Researcher: A phenylalanine sits among the lysines and acidic residues of this site, on an archaeal 6,7-dimethyl-8-ribityllumazine synthase. These are the sequences of the target and an 89-residue minibinder.

Target: MSKKYKIGMVAAEFNFEVTSLMIQRAEAEADFLDVEISRRILVPGVFDMPLAIKTLLKDPEIDAVITLGAVIQGETKHDEVVVAQASRKIMDLSMDFDKPVAFGVTGPGMTELQALDRIEKGRDVVDVVVKMLKRLEGQ

Starting binder: LVKELSEEEFEKLAERFDKKFQKEMDEAIEEFEKSGKSAKDLPERVFEETLKEEAKRRGKSEKITQKEVDEFVKRLNEYLKRERERRKQ

Folding the sequences together gives this model.
Amino acid sequence: MSKKYKIGMVAAEFNFEVTSLMIQRAEAEADFLDVEISRRILVPGVFDMPLAIKTLLKDPEIDAVITLGAVIQGETKHDEVVVAQASRKIMDLSMDFDKPVAFGVTGPGMTELQALDRIEKGRDVVDVVVKMLKRLEGQ
Amino acid sequence: LVKELSEEEFEKLAERFDKKFQKEMDEAIEEFEKSGKSAKDLPERVFEETLKEEAKRRGKSEKITQKEVDEFVKRLNEYLKRERERRKQ
């Protein structure tokens, strides 16, 4: 029986109607793959994610981190900036700690309906980090 | 200030903004670890400070109006959207 991976989750409260559906999908995928979402941190918005991600990456019990959020077009004037800056910092943090981090933010530039059509991204981020963990373990 | 910039000049400003934003995020992360302090005001602060520094570099008034911040944010957001859409092709 292979090691059961422990995943930290950071989820944004902004647009939580969409994000909560993505969380449900991530939890279902974790159950399907027999991995544990063992820590969860809610943050106000996507911009706040790097703060929480570093906390989870420093935890030696956490093997990888997933992020879940939604950025809907027209709700903020700086949505492209926030997502670009967050995703860049998140990639840097992943490399700094040598742990996979999957970026599960729908948007920017989407309507709410388009974001709802993509809630399965919650499964995808779990799949991605598990795949990466298996590749890194097999090296 | 922003209206006067060529596309090439704006791209350089956007690069300076990017570097400043990332540095401020590193500092905000450290502060959050120490005290739990939120960084919710960071984007607005960095927009304004970037414009003040650019005004200083050009020998212009460092009193940055909200209209100027809004113009910078709008142009920067559109620039990043175009770059994101271009990369999908």

Modeller: Every structure and binding effect here is predicted, and none is measured. That phenylalanine is the target's F47. The binder's helix 1 runs past it, from target V81 and Q85 to P50, L51 and nearby lysines. Helix 2 touches target F47 and H78, while helix 3 meets the target's H78 to V81 stretch.

Researcher: The first trial makes the binder edits D26A and P43L. Would I regret ordering that?

Modeller: Probably; predicted binding is far worse. Binder D26 in helix 1 forms a salt bridge with target K89, which alanine cannot make, and P43 in helix 2 rests against target F47. The variant has no reliable pose, so either loss could be responsible.

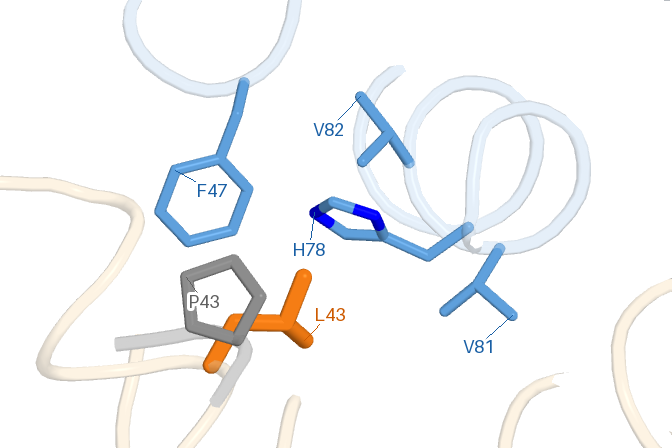
Binder P43L near target F47, H78, V81 and V82, with the old side chain gray, the new one orange and target residues blue. Dashes in these pictures mark polar contacts in a single prediction; a bond that most other predictions lack is treated as absent in the text.

Researcher: How would you classify Q22E with I29K?

Modeller: Strongly affinity-reducing, by prediction. In helix 1, Q22 hydrogen-bonds to target Q85 and K89, while I29 lies against P50, L51, K54 and K89. Glutamate cannot donate a hydrogen bond as glutamine does, and K29 would bring positive charge between target lysines. Both are plausible costs, but no dependable pose emerges to check them against.

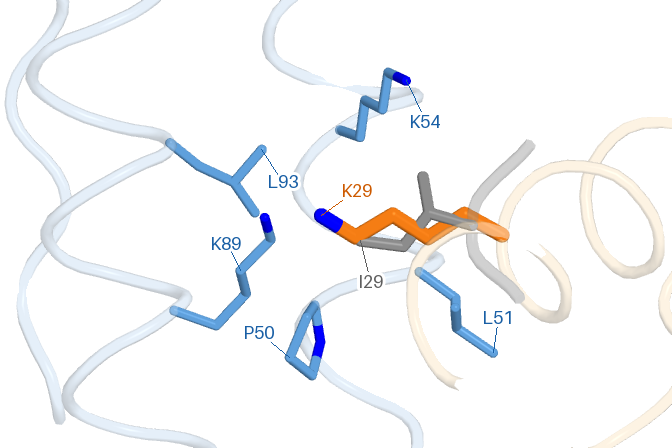
Binder I29K beside target P50, L51, K54, K89 and L93.

Researcher: Is complex formation favoured or disfavoured by I29L with L76K?

Modeller: Heavily disfavoured in the model, with no convincing placement for the binder. Leucine keeps position 29 hydrophobic but changes its branching. In helix 3, lysine puts a charge where L76 touches target V81. That looks the harsher edit, though the trial doesn't separate them.

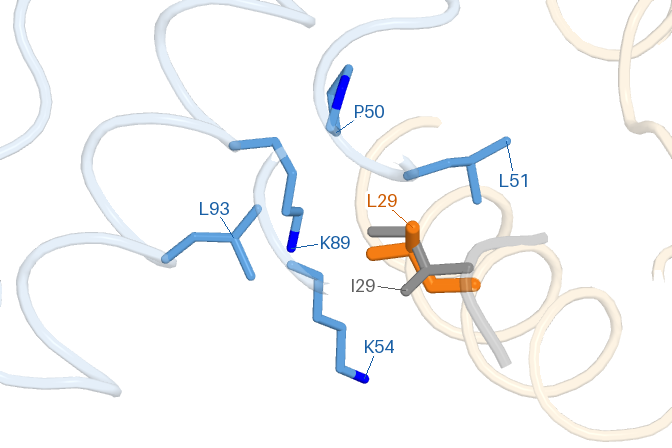
Binder I29L beside target P50, L51, K54, K89 and L93.

Researcher: True or false: M25A with I29T would cost the binder some binding.

Modeller: True; the predicted loss is large, and the docking becomes uncertain. Binder M25 in helix 1 reaches target F47, P50, Q85 and K89, and I29 covers the adjoining patch one turn along. Shrinking both probably strips away too much nonpolar surface.

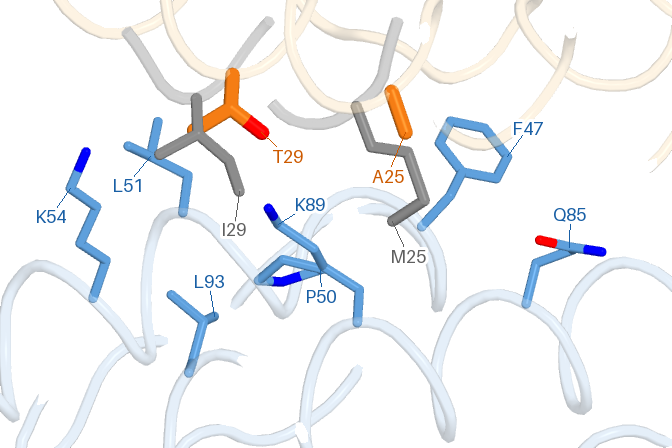
Binder M25A and I29T with target F47, P50, L51, K54, Q85, K89 and L93.

Researcher: Does E33G with E44R help or hurt?

Modeller: It hurts predicted binding. Binder E33 in helix 1 forms salt bridges with target K54 and K58, and glycine keeps no lasting contact. Position 44 in helix 2 doesn't engage the target with either side chain. I suspect the lost bridges, perhaps compounded by glycine loosening the helix.

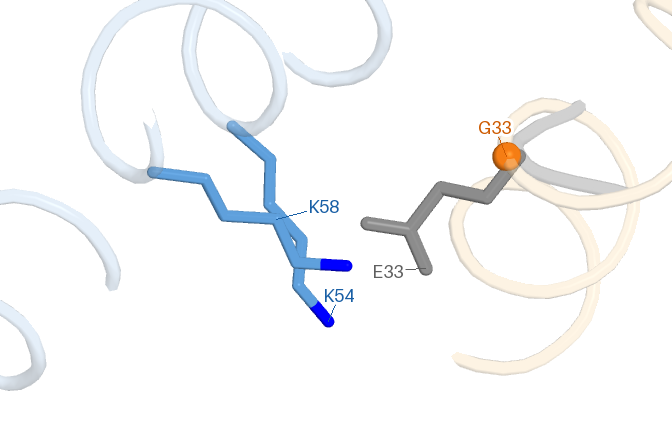
Binder E33G opposite target K54 and K58.

Researcher: Relative to the best design so far, is M25F with F47Y tighter or looser?

Modeller: Tighter, as modelled, so both edits carry forward. F25 keeps methionine's contacts with target F47, P50 and K89, though not Q85, and offers a rigid ring. The binder's own F47, in helix 2, leans on target H78 and V81; as tyrosine it stays against V81 and hydrogen-bonds to H78. Either the ring or the hydroxyl could supply the gain.

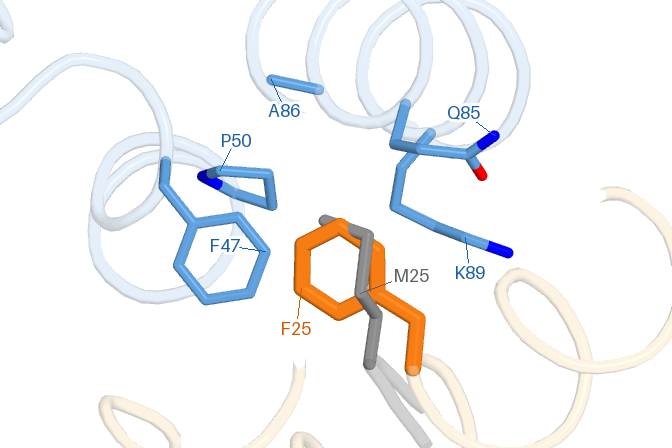
Binder M25F among target F47, P50, Q85, A86 and K89.

Researcher: Would I regret ordering F25Y with L42F on top of that?

Modeller: No, predicted binding improves, and this becomes the best design so far. Binder Y25 hydrogen-bonds to the backbone of target F47 and adds contact with Q85 and A86, so its hydroxyl appears well placed. At loop position 42, phenylalanine meets target F47 as leucine does, now ring to ring. Binder N77 also gains a hydrogen bond to the backbone of target D79. The credit belongs to the pair.

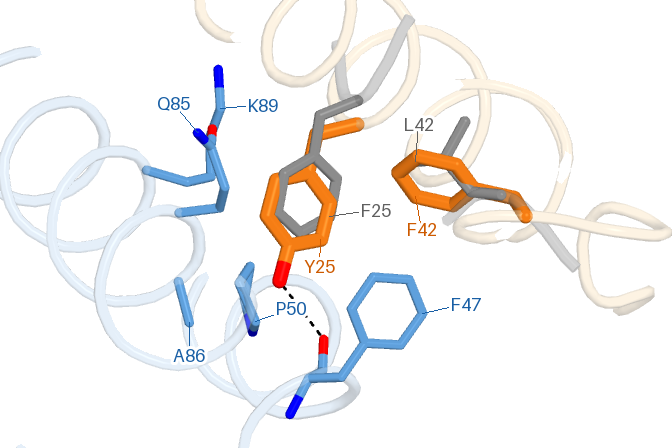
Binder F25Y and L42F with target F47, P50, Q85, A86 and K89.

Researcher: Is Y25F with E68D affinity-enhancing, affinity-reducing or neutral?

Modeller: Affinity-reducing, the model says. Without its hydroxyl, binder residue 25 loses the backbone hydrogen bond to target F47 and the contacts with Q85 and A86. Position 68 in helix 3 has no stable target contact before or after. That points to the hydroxyl, although E68D could act indirectly. Y25 stays.

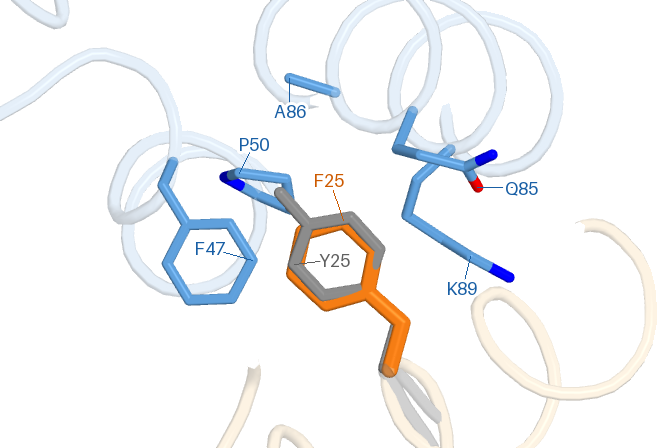
Binder Y25F among target F47, P50, Q85, A86 and K89.

Researcher: Do E48K and L80T favour or disfavour the complex?

Modeller: They are predicted to disfavour it strongly. Binder L80 in helix 3 lies against target E80 and V81, and threonine is shorter and more polar. E48 in helix 2 has no regular target partner, but lysine reverses its charge. With no trustworthy pose, the contacts can't say which matters.

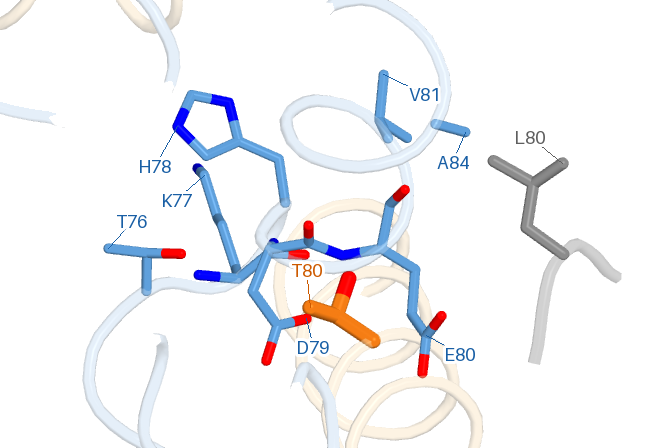
Binder L80T, with the variant laid onto the earlier design's pose, near target T76 to V81 and A84.

Researcher: True or false: L1M with L80T would cost some binding.

Modeller: False; it gains predicted binding and is now the best design so far. Binder T80 still touches target E80 and V81, and binder N77 now packs against V81 too, perhaps because the smaller neighbour allows a closer fit. Position 1, in the terminal loop, has no persistent target contact either way, so the gain is only partly explained. Since threonine is tolerated here, E48K looks the likelier problem in the previous trial.

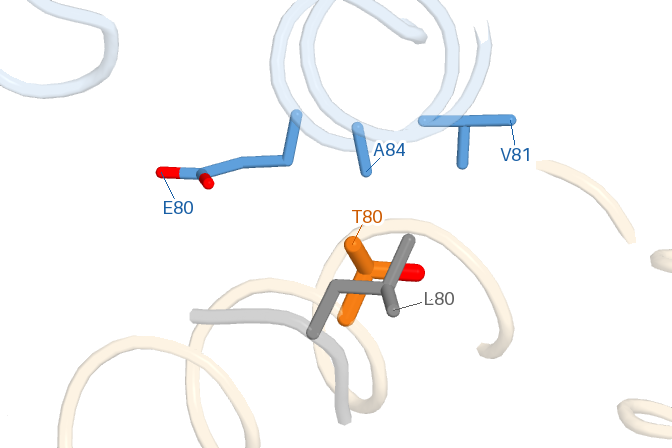
Binder L80T beside target E80, V81 and A84.

Researcher: Does F32Q with E33W help or hurt?

Modeller: It hurts, in the prediction. Binder F32 in helix 1 covers target L51, and glutamine lets go of it. W33 takes up contact with L51 but gives up the salt bridges to K54 and K58. Binder D18 gains contact with target R88, while Q22 stops packing against K89. Moving the aromatic along apparently doesn't repay those losses.

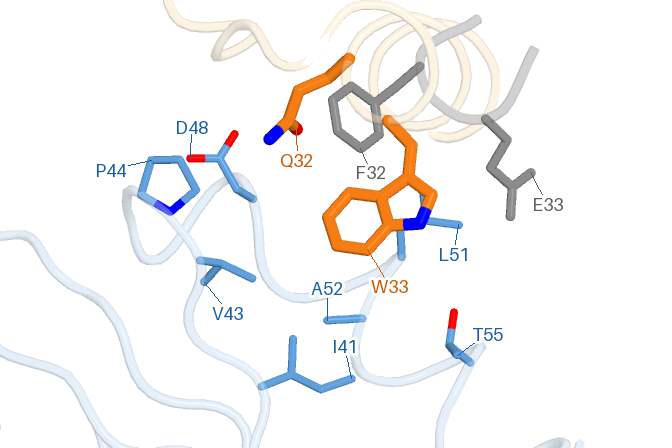
Binder F32Q and E33W, with the old binder laid onto the new pose, near target I41, V43, P44, D48, L51, A52 and T55.

Researcher: Is Y25W with L76E tighter or looser than the best design so far?

Modeller: Much looser, by prediction, with no credible pose. Tryptophan is bulkier and lacks the hydroxyl that binder Y25 offers the target backbone. Glutamate puts a charge where binder L76 meets target V81. Both trials that charge position 76 fare badly, but each includes another interface edit.

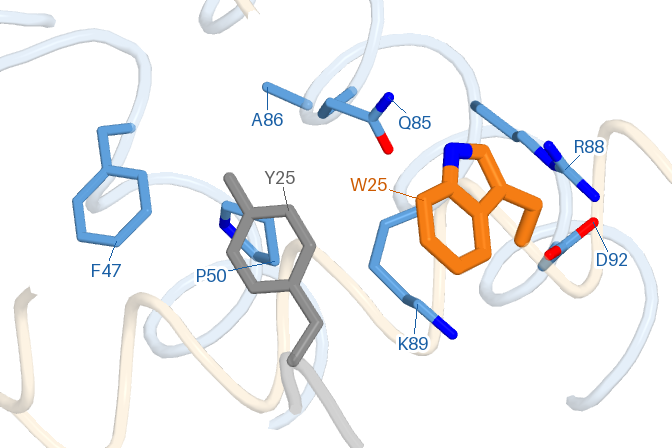
Binder Y25W, with the variant laid onto the earlier design's pose, near target F47, P50, Q85, A86, R88, K89 and D92.

Researcher: Is F17V with D26R an order I'd regret?

Modeller: Probably; modelled binding drops sharply, and the binder's placement is unresolved. Binder F17 in helix 1 reaches target V81, which valine may be too short to do. Arginine at 26 would replace the salt bridge to target K89 with a meeting of like charges.

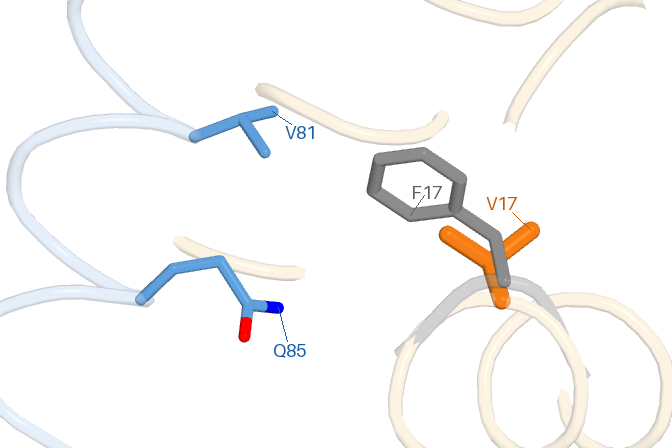
Binder F17V near target V81 and Q85.

Researcher: Where do you class P43L with V73Q?

Modeller: As affinity-reducing in the model. Binder residue 43 shifts from target F47 to V82. In helix 3, V73 sits against target K77 and H78, whereas glutamine only grazes D79. Binder Y47 also loses its hold on H78 and V81, including the hydrogen bond. The two compact residues may help seat that tyrosine.

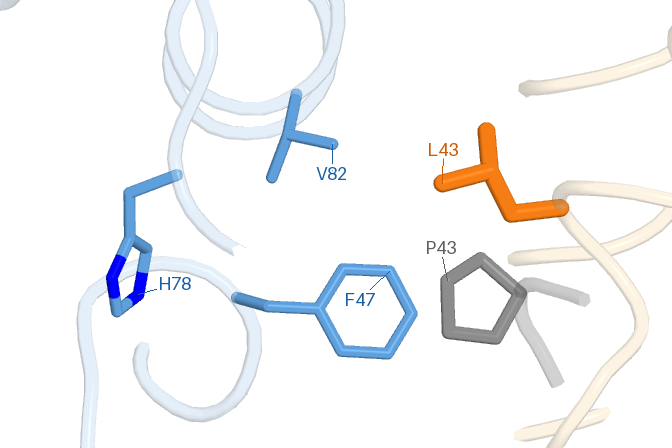
Binder P43L with target F47, H78 and V82.

Researcher: Is the complex favoured or disfavoured by A28V with K81E?

Modeller: Disfavoured, as computed. Binder A28 in helix 1 just brushes target L51, and valine makes no consistent contact despite its size. In helix 3, K81 lies against target E80; glutamate stays there, setting two negative charges close together. Binder R84 also loses contact with target P108. Repulsion is a reasonable explanation.

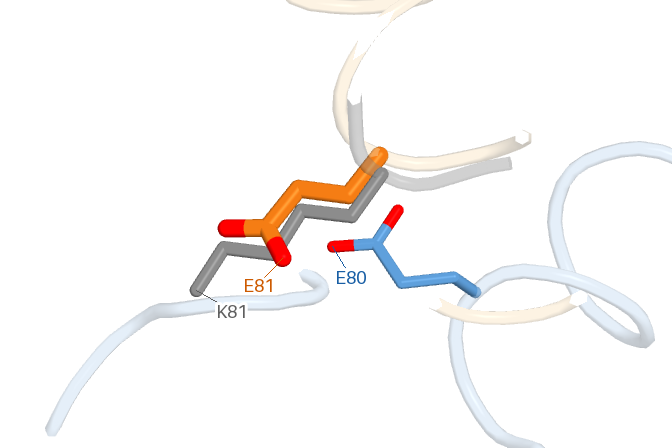
Binder K81E next to target E80.

Researcher: True or false: E33Y with R84M would cost binding.

Modeller: True, and the predicted cost is large. Binder Y33 touches target K58 but cannot replace glutamate's salt bridges to K54 and K58. At the helix 3 end of the interface, R84 pairs with target E80 and contacts P108, while methionine only skims A84. Binder Y47 also slips off target V81. Removing charge pairs at both ends probably explains the drop.

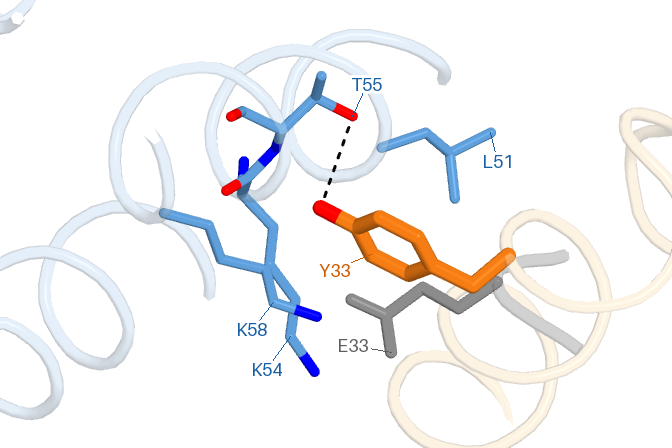
Binder E33Y near target L51, K54, T55 and K58.

Researcher: Does D18H with F21S help or hurt?

Modeller: It hurts predicted binding badly, leaving no pose to rely on. In helix 1, D18 hydrogen-bonds to target Q85, and F21 lies against target F47 and Q85. Histidine changes the bonding geometry and serine removes a whole ring, so both edits could disturb the grip around Q85.

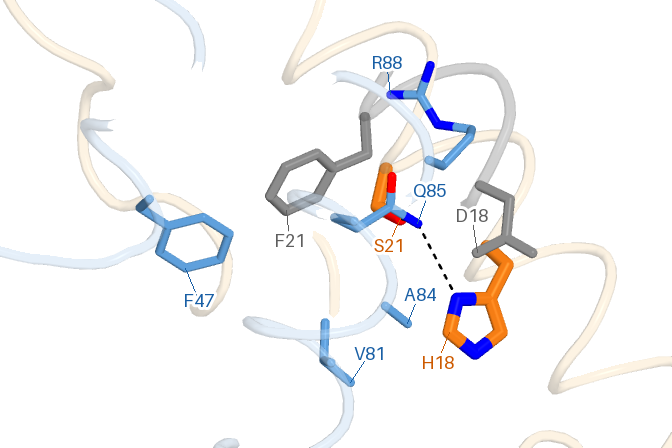
Binder D18H and F21S with target F47, V81, A84, Q85 and R88.

Researcher: Which design comes out best overall?

Modeller: The one carrying L1M, M25Y, L42F, F47Y and L80T. Its predicted binding is far better than the starting binder's, and its interface is modelled with confidence.

Final binder: MVKELSEEEFEKLAERFDKKFQKEYDEAIEEFEKSGKSAKDFPERVYEETLKEEAKRRGKSEKITQKEVDEFVKRLNEYTKRERERRKQ

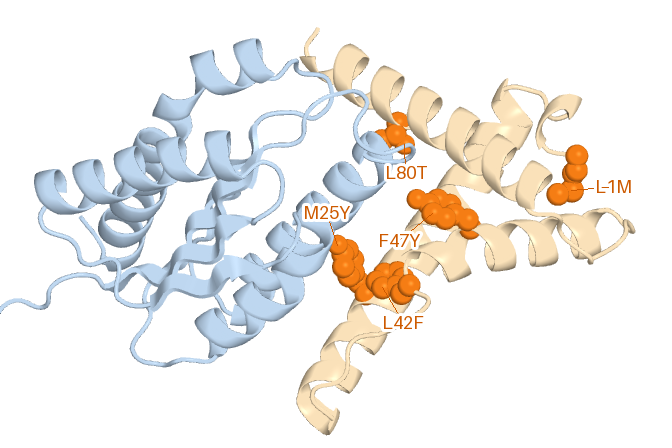
The final complex, with the target pale blue, the binder pale orange and the side chains that differ from the start as orange spheres.

Researcher: So what does this target want from a binder?

Modeller: The predictions favor nonpolar cover around target F47, P50 and L51, supplied by binder F21, Y25, I29, F32, F42 and P43. Tyrosine suits position 25, apparently because it both packs and bonds to the target backbone. Around target H78 and V81, they favor Y47 with hydrophobic F17, V73 and L76, and accept a small threonine at 80. Binder D18 and Q22 provide hydrogen bonds to target Q85, and N77 to the target's D79 to V81 stretch.

At the edges, they favor complementary charge: binder D26 against target K89, E33 against K54 and K58, D70 against K77, and K81 and R84 by E80. They argue against shrinking the central hydrophobic residues, charging positions 29 or 76, trading salt bridges for bulk, and placing like charges together. Because the edits come in pairs, these preferences are firmer as a pattern than at any single position.